# Fitting a minibinder to a Streptomyces acyl carrier protein

A partner for this site on a Streptomyces acyl carrier protein has to cover greasy side chains while accommodating the charges around them. Methionine and valines lie along a helix among aspartates and glutamates, with an arginine and a lysine nearby. Burying nonpolar surface is generally favorable, but burying a charge without a partner is costly.

Target sequence: MADHDFAELAEKIAAVTSLPVSRLTPETNISDLALDSMTTVELVVDLQEDYDILLSRKDFDQVKTLGDLAGLIYSRLSSGSDK

Starting binder sequence: SSKLSIEELREEIEVIKERGGDLVKSLTSPKKLRSAVEYLKEVEEELDEILEEYEKEGDDDAEEYEEIIEEAKEEYKKLEEEIEELLEEAEAAQ

Computed backbone of the complex, before any changes:
């Protein structure tokens, strides 16, 4: 389940960043991707539209790895579902 | 510490000037345009917070730091305003 969601996220990140998807693992630190600020904005905007979720800069304070990012996205998808 | 250096802020300003147009071109829908405006507004607010924290520490280069932060904010604001104009045009066409 989480592995399935991560594979989709990794492909979307690879598309925006032009990084090989093989370098994108749940343990990868986002800071190690060395994204510039404009690529970062583009990525966030694309993720918000592709997943139909809202993300703020404060949401990223607790996100260090791509696995953390996947967890954040998944939690926002889940909050839109019935409890 | 999460303090950005003056050199890092200068590099960020250069990136905005060189790559801001690429970002704008990637915003191919009204939803993307709105998302970018909201995100850029948050960046501008965060730069204000960073400056406030820096000034409380009283570092020797506080005046230079303020100038570079204000320059970064201005570049982000110019980009945001360009995107906001495109958003207004897109919404008017609906």
């Amino acid at each position: 389940m989480a592995d399935h969601d991560f594979a989709e996220l990794a492909e979307k990140i690879a598309a925006v960043t032009s990084l090989p998807v093989s370098r994108l693992t749940p343990e990868t630190n986002i800071s190690d991707l060395a994204l510039d600020s404009m690529t970062t904005v583009e990525l966030v905007v694309d993720l918000q539209e592709d997943y139909d979720i809202l993300l703020s800069r404060k949401d990223f304070d607790q996100v260090k790895t791509l696995g953390d990012l996947a967890g954040l996205i998944y939690s926002r998808l889940s909050s839109g579902s019935d409890k | 510490s999460s303090k950005l250096s003056i050199e890092e802020l200068r590099e960020e300003i250069e990136v905005i000037k060189e790559r801001g147009g690429d970002l704008v071109k990637s915003l191919t829908s009204p939803k993307k345009l709105r998302s970018a405006v909201e995100y850029l507004k948050e960046v501008e607010e965060e730069l204000d917070e960073i400056l406030e924290e820096y000034e409380k520490e009283g570092d020797d280069d506080a005046e230079e730091y303020e100038e570079i932060i204000e320059e970064a904010k201005e570049e982000y604001k110019k980009l945001e305003e360009e995107i906001e104009e495109l958003l207004e045009e897109a919404e008017a066409a609906q």

In the 94-residue starting binder, helix 1 lay against target D36 to E42, helix 2 ran across target V41 to R57, and helix 3 reached target M38. Structures and outcomes alike were computed rather than measured, with each change judged by how a predictive model rated the interface. Every step was built on and compared with the best design so far, called the parent. All changes were made in the binder.

## 1. E46Y

The change E46Y in helix 2 was predicted to strengthen binding. The glutamate had formed a salt bridge with target R57, and the tyrosine packed against that arginine instead. An aromatic ring can lie along an arginine's flat, charged end, which may have been worth more than an exposed ion pair. Elsewhere, binder E12 went from packing on target S37 to hydrogen bonding with it, and binder Y39 lost its hydrogen bond to target R57. This variant became the parent.

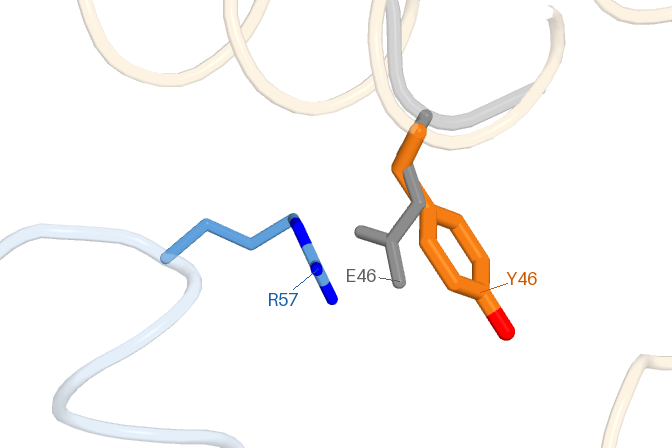
E46Y beside target R57, with the old side chain in gray, the new one in orange and the target in blue. Each close-up shows one of several predicted models, with close polar atoms joined by dashes; the text counts only contacts that most of the models share.

## 2. Y46V and E49N

Together, Y46V and E49N weakened predicted binding. Valine hardly reached target R57, and asparagine gave up binder E49's marginal contact with target K58. Binder E42 also stopped packing on target S56. Losing the ring was a plausible cause, though the two helix 2 changes were not separated.

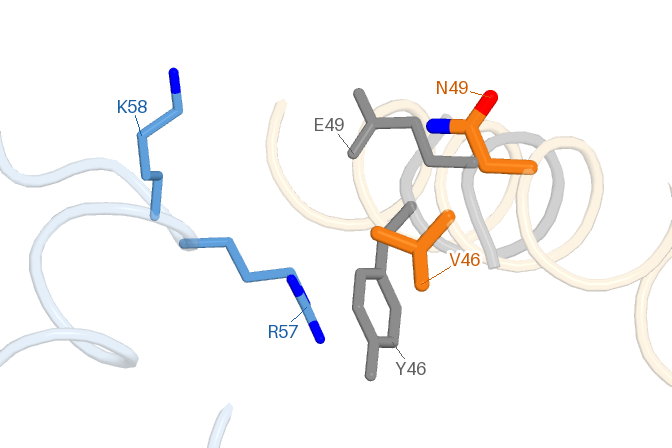
Y46V and E49N with target R57 and K58.

## 3. A36F

With A36F, binding was predicted to weaken sharply. The alanine in helix 2 had only grazed target V41 and V45, and with phenylalanine the model could not place the binder confidently. A faint contact need not mean spare room: the ring may have been too large for the gap.

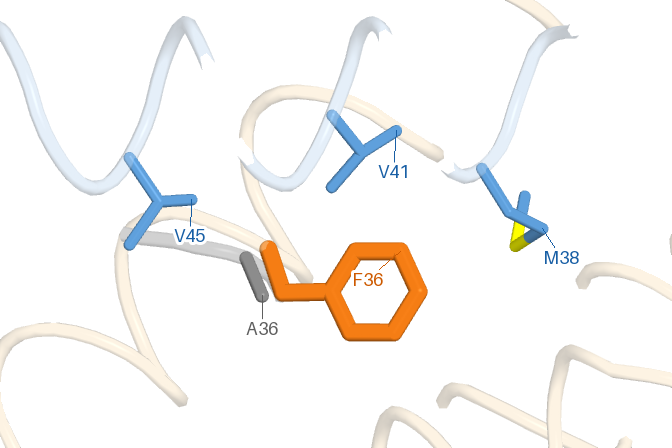
A36F with target M38, V41 and V45.

## 4. L23V

L23V was predicted to weaken binding greatly. From helix 1, the leucine had packed against target M38, V41 and E42, whereas valine reached only the glutamate. Binder S26 lost its contact with target E42 too. Valine is also hydrophobic, but apparently lacked the length to cover the nonpolar patch.

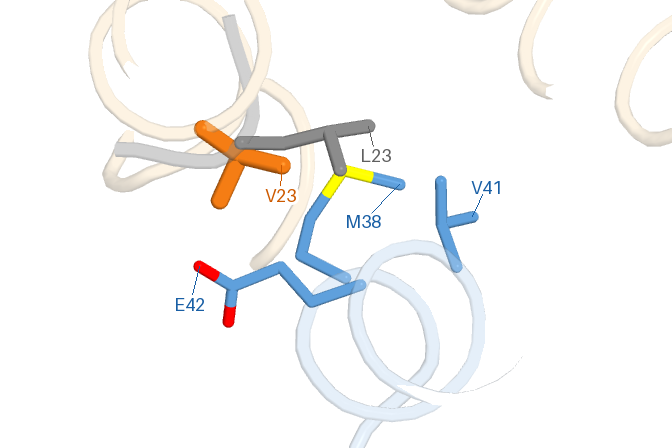
L23V with target M38, V41 and E42.

## 5. L79F

Predicted binding fell steeply with L79F. Both side chains packed on target M38 from helix 3, so the contacts did not explain the loss. The rigid ring may have fitted poorly among the binder's own helices.

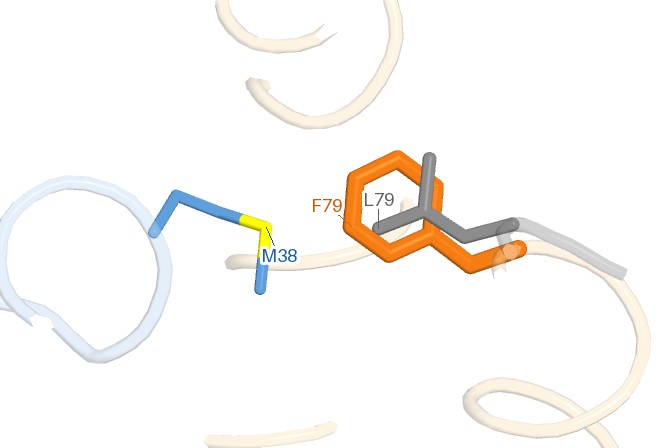
L79F beside target M38.

## 6. L27I and S35M

The pair L27I and S35M was predicted to make binding much weaker. In the loop after helix 1, isoleucine lost the leucine's light touch on target V45. In helix 2, methionine packed on target V45 and Q48 but could not reproduce the serine's hydrogen bond to Q48. Binder S26 and K31 also came away from target E42 and E49, respectively. Either change could have disturbed the fit.

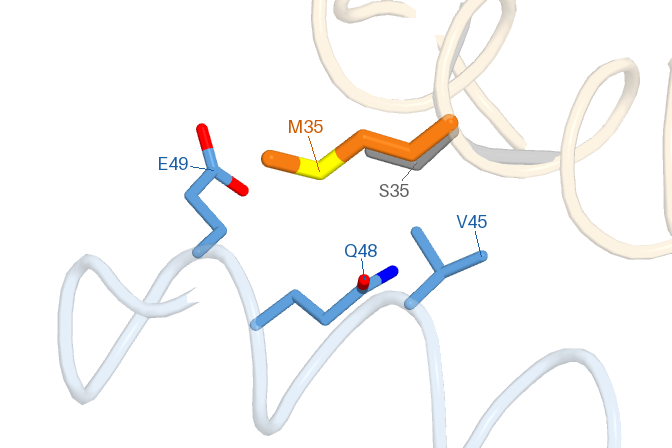
S35M with target V45, Q48 and E49.

## 7. R19N and V43W

R19N with V43W was predicted to weaken binding. The arginine in helix 1 had packed on target D36 and M38, formed a salt bridge with D36 and hydrogen bonded to target T39. Asparagine kept the M38 contact and hydrogen bonded to D36, but lacked the charge. In helix 2, tryptophan packed on target R57, which valine had only brushed. Perhaps the lost ion pair outweighed this packing, or the tryptophan itself fitted badly.

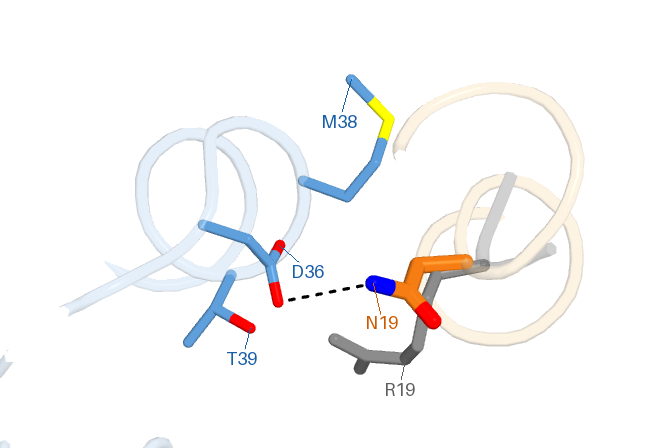
R19N with target D36, M38 and T39.

## 8. I16A and R19I

A large loss of predicted binding followed I16A and R19I, both in helix 1. Binder I16 had sat at the edge of target S37 and M38, while binder R19 engaged target D36, M38 and T39. The variant had no reliable placement, so its contacts could not be read. Removing both nonpolar bulk and a positive charge may have unsettled this end of the interface.

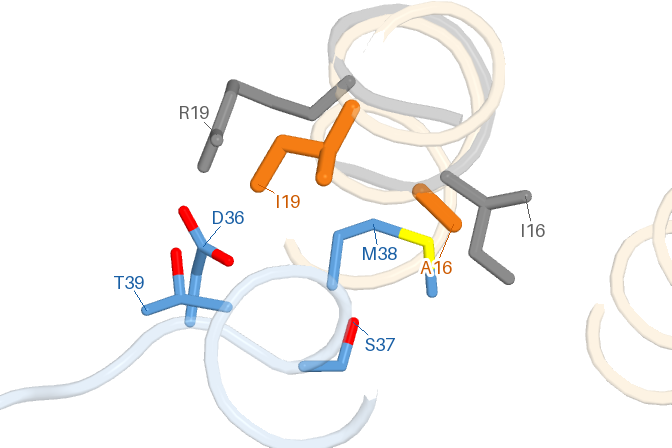
R19I and I16A, laid onto the parent's pose, with target D36, S37, M38 and T39.

## 9. E12H

E12H left predicted binding essentially unchanged. The glutamate in helix 1 had hydrogen bonded to target S37, which histidine only skimmed, while binder I16 gained packing on target M38. That hydrogen bond seemed dispensable, and the parent was kept.

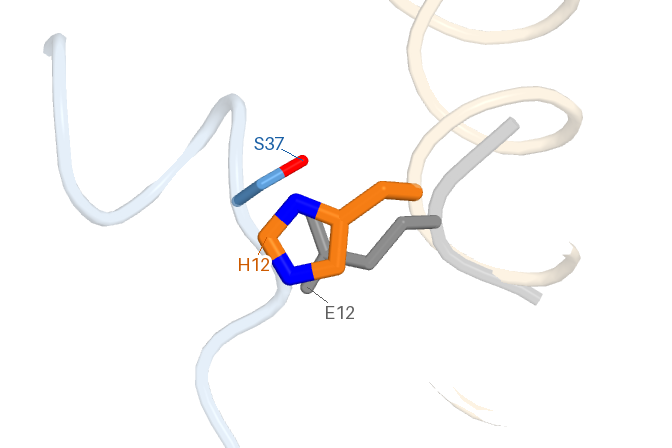
E12H beside target S37.

## 10. R19K and E57K

Combining R19K and E57K made no appreciable difference to predicted binding. Lysine 19 kept the salt bridge with target D36 and the packing on D36 and M38, losing only the hydrogen bond to target T39. Binder position 57, in helix 2, had no lasting target contact with either charge. A long, positive side chain appeared sufficient at position 19.

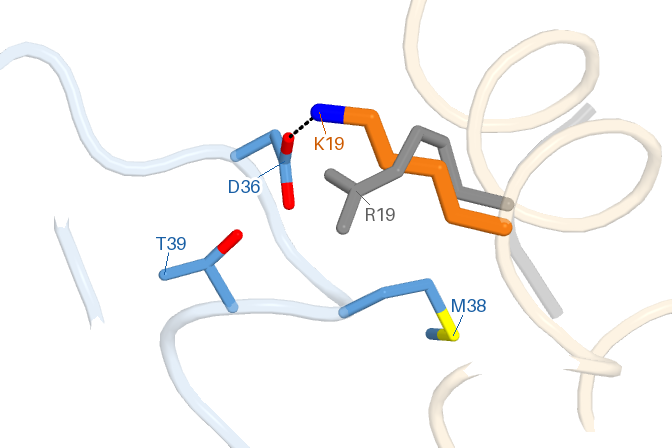
R19K with target D36, M38 and T39.

## 11. E12S

For E12S, the prediction was weaker binding. As with histidine, the hydrogen bond to target S37 faded to a slight contact and binder I16 packed on target M38. The contacts therefore could not explain why serine fared worse. Its small size or its modest tendency to form helix might have mattered.

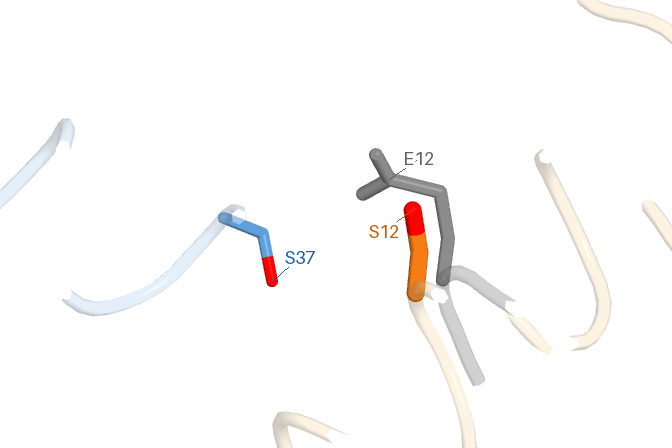
E12S beside target S37.

## 12. L27M

L27M was predicted to weaken binding. Methionine packed on target V45 more fully than the loop leucine had, while binder S26 lost its contact with target E42. The longer, more flexible side chain may have shifted the loop. A closer contact at one position did not ensure a better interface.

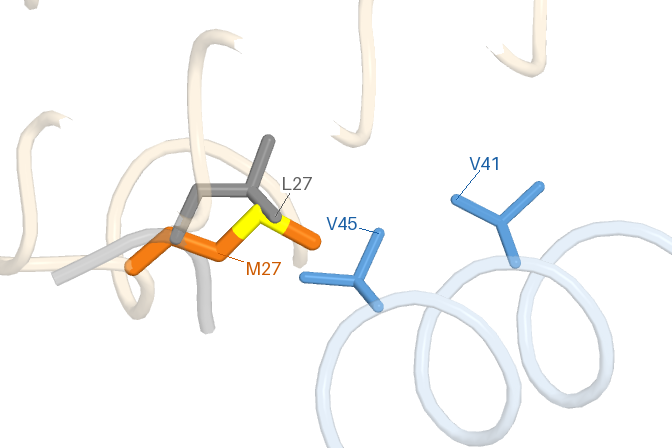
L27M with target V41 and V45.

## 13. K32Y and L79W

Binding was predicted to be far weaker with K32Y and L79W. The lysine in helix 2 had packed on target V45 and E49 and formed a salt bridge with target D46, and the leucine had rested on target M38. No dependable arrangement emerged for the variant. Tyrosine removed a positive charge beside acids, and tryptophan added bulk where phenylalanine had already fared poorly, so both were suspects.

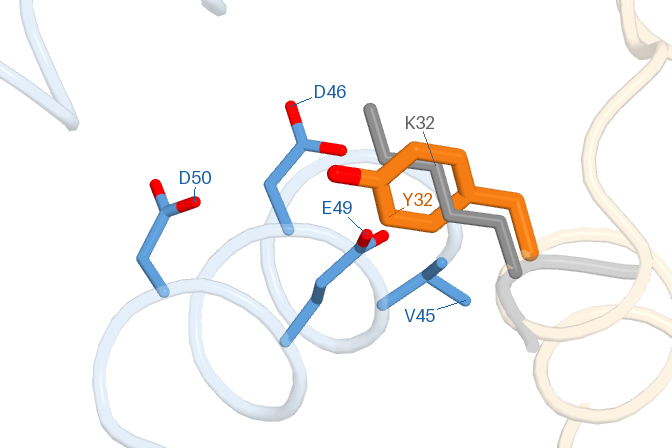
K32Y, laid onto the parent's pose, with target V45, D46, E49 and D50.

## 14. V15D and E42S

Together, V15D and E42S were predicted to strengthen binding. In helix 1, aspartate kept the valine's packing on target D36 and added hydrogen bonds to target S37, including its backbone. Backbone amides at the start of a helix are good partners for a carboxylate, which may have offset the nearby acid. In helix 2, serine retained the glutamate's packing on target S56 and hydrogen bond to the backbone of target R57, but no longer packed on that arginine.

Binder I16, L40 and Y46 gained packing on target M38, V41 and K58, respectively. Binder E12 lost its hydrogen bond to target S37, binder K31 its salt bridge with target D52, and binder S35 its packing on target V45. Neither change could be credited alone, and both passed into the new parent.

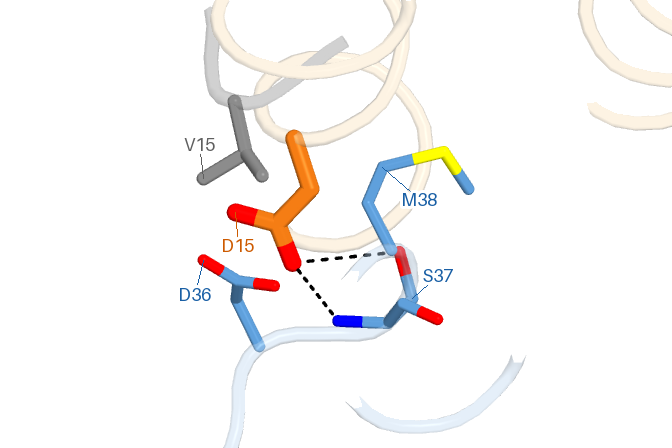
V15D with target D36, S37 and M38.

## 15. A36Q

A36Q brought a steep drop in predicted binding. Glutamine packed on target V45, which alanine had scarcely touched. Binder D15 gained a hydrogen bond to the backbone of target M38, while binder S26 left target E42. Since both an aromatic and a polar replacement had fared badly here, size was the likely problem.

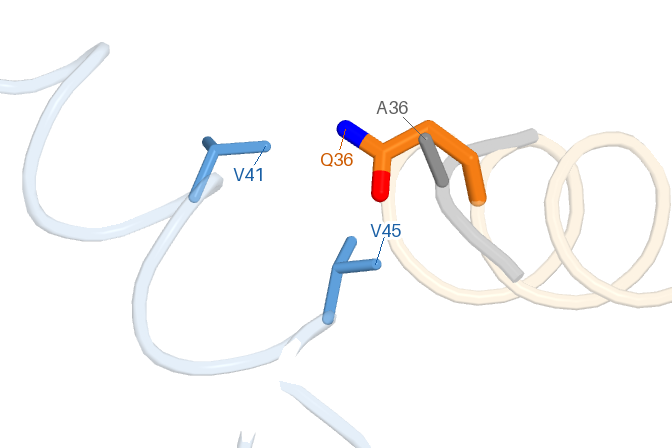
A36Q with target V41 and V45.

## 16. R19P and L79I

R19P and L79I were jointly predicted to weaken binding severely. Proline lost the arginine's salt bridge with target D36 and its packing on target M38, though isoleucine 79 still reached M38. Binder D15 lost its hydrogen bonds to target S37, and binder S35 traded its hydrogen bond to target Q48 for packing on target V45. Proline may have distorted helix 1, but the isoleucine could also have contributed.

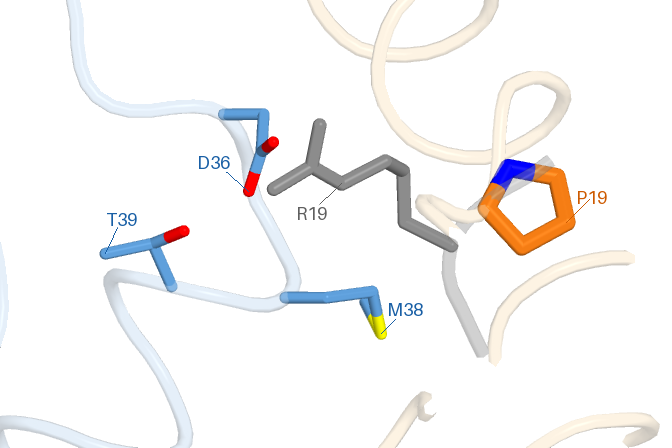
R19P with target D36, M38 and T39.

## 17. I16V and R19K

Predicted binding held about level with I16V and R19K. Valine still packed on target M38, and lysine preserved the contact with M38 and the salt bridge with target D36, now packing on D36 as well. Binder D15 lost its hydrogen bond to the target S37 side chain. These conservative changes seemed tolerated, but were not carried forward.

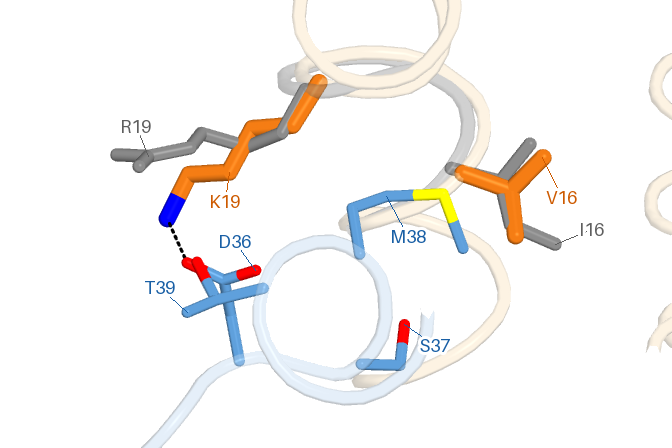
R19K and I16V with target D36, S37, M38 and T39.

## 18. L23G and E49G

The combination of L23G and E49G was predicted to weaken binding substantially. Glycine 23 lost target V41 and only grazed target M38 and E42, while glycine 49 lost a salt bridge with target K58. Binder I16 and S26 also lost their packing, and binder S35 exchanged its hydrogen bond to target Q48 for contact with target V45. The outcome echoed L23V, although either glycine could also have loosened its helix.

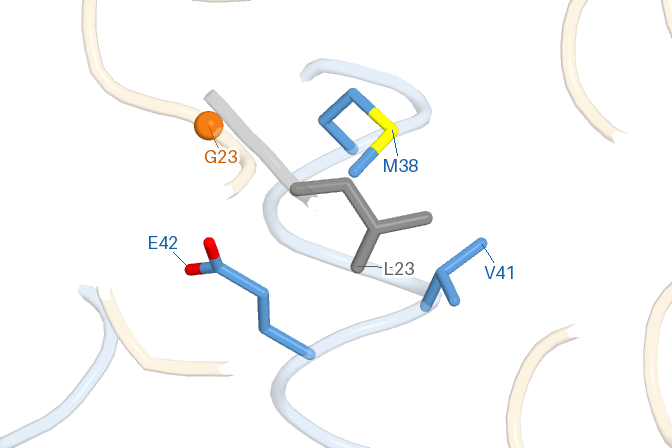
L23G with target M38, V41 and E42.

## 19. R19K and E38H

With R19K and E38H, binding was predicted to stay much the same. Lysine again engaged target D36 and M38. In helix 2, histidine packed on target L54, where glutamate had made no persistent contact. The backbone of binder S35 gained a hydrogen bond to target Q48, and binder S26 left target E42. That last loss, seen in several weakened variants, was evidently not always costly. The parent was retained.

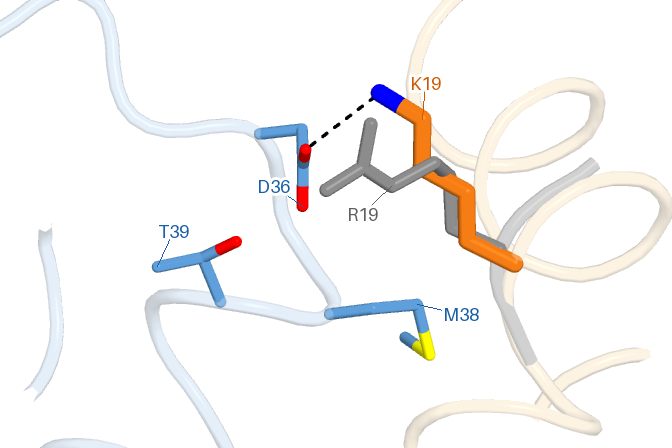
R19K with target D36, M38 and T39.

## What the predictions favor

The best design came from step 14 and carried V15D, E42S and E46Y. Its interface was modelled with confidence, and it was predicted to bind more strongly than the start.

Final binder sequence: SSKLSIEELREEIEDIKERGGDLVKSLTSPKKLRSAVEYLKSVEEYLDEILEEYEKEGDDDAEEYEEIIEEAKEEYKKLEEEIEELLEEAEAAQ

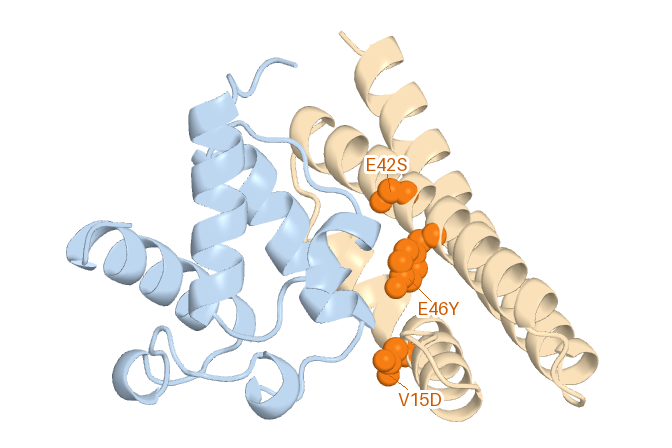
The whole final complex, with the target in pale blue, the binder in pale orange and the side chains that differ from the start as orange spheres.

Over the target's nonpolar patch of M38, V41 and V45, the predictions favored a close fit: leucines at binder positions 23, 27 and 79, isoleucine or valine at 16, and a small alanine at 36. Binder Y39, never varied, spanned target V41, V44, S56, R57 and F60.

Around that patch, they favored matched polar partners. Target D36 suited arginine or lysine at binder position 19, and binder K32 paired with target D46. Binder D15, adopted together with S42, hydrogen bonded to target S37, while S42 held the backbone of target R57. Tyrosine suited binder position 46, where it ended up packing on target R57 and K58 and hydrogen bonding to target D61.

The predictions argued against shortening binder L23, enlarging A36, putting an aromatic ring at 79, or placing methionine at 27 or serine at 12. Removing the positive charge at 19 or 32 also looked unfavorable, though that was tried only alongside other changes.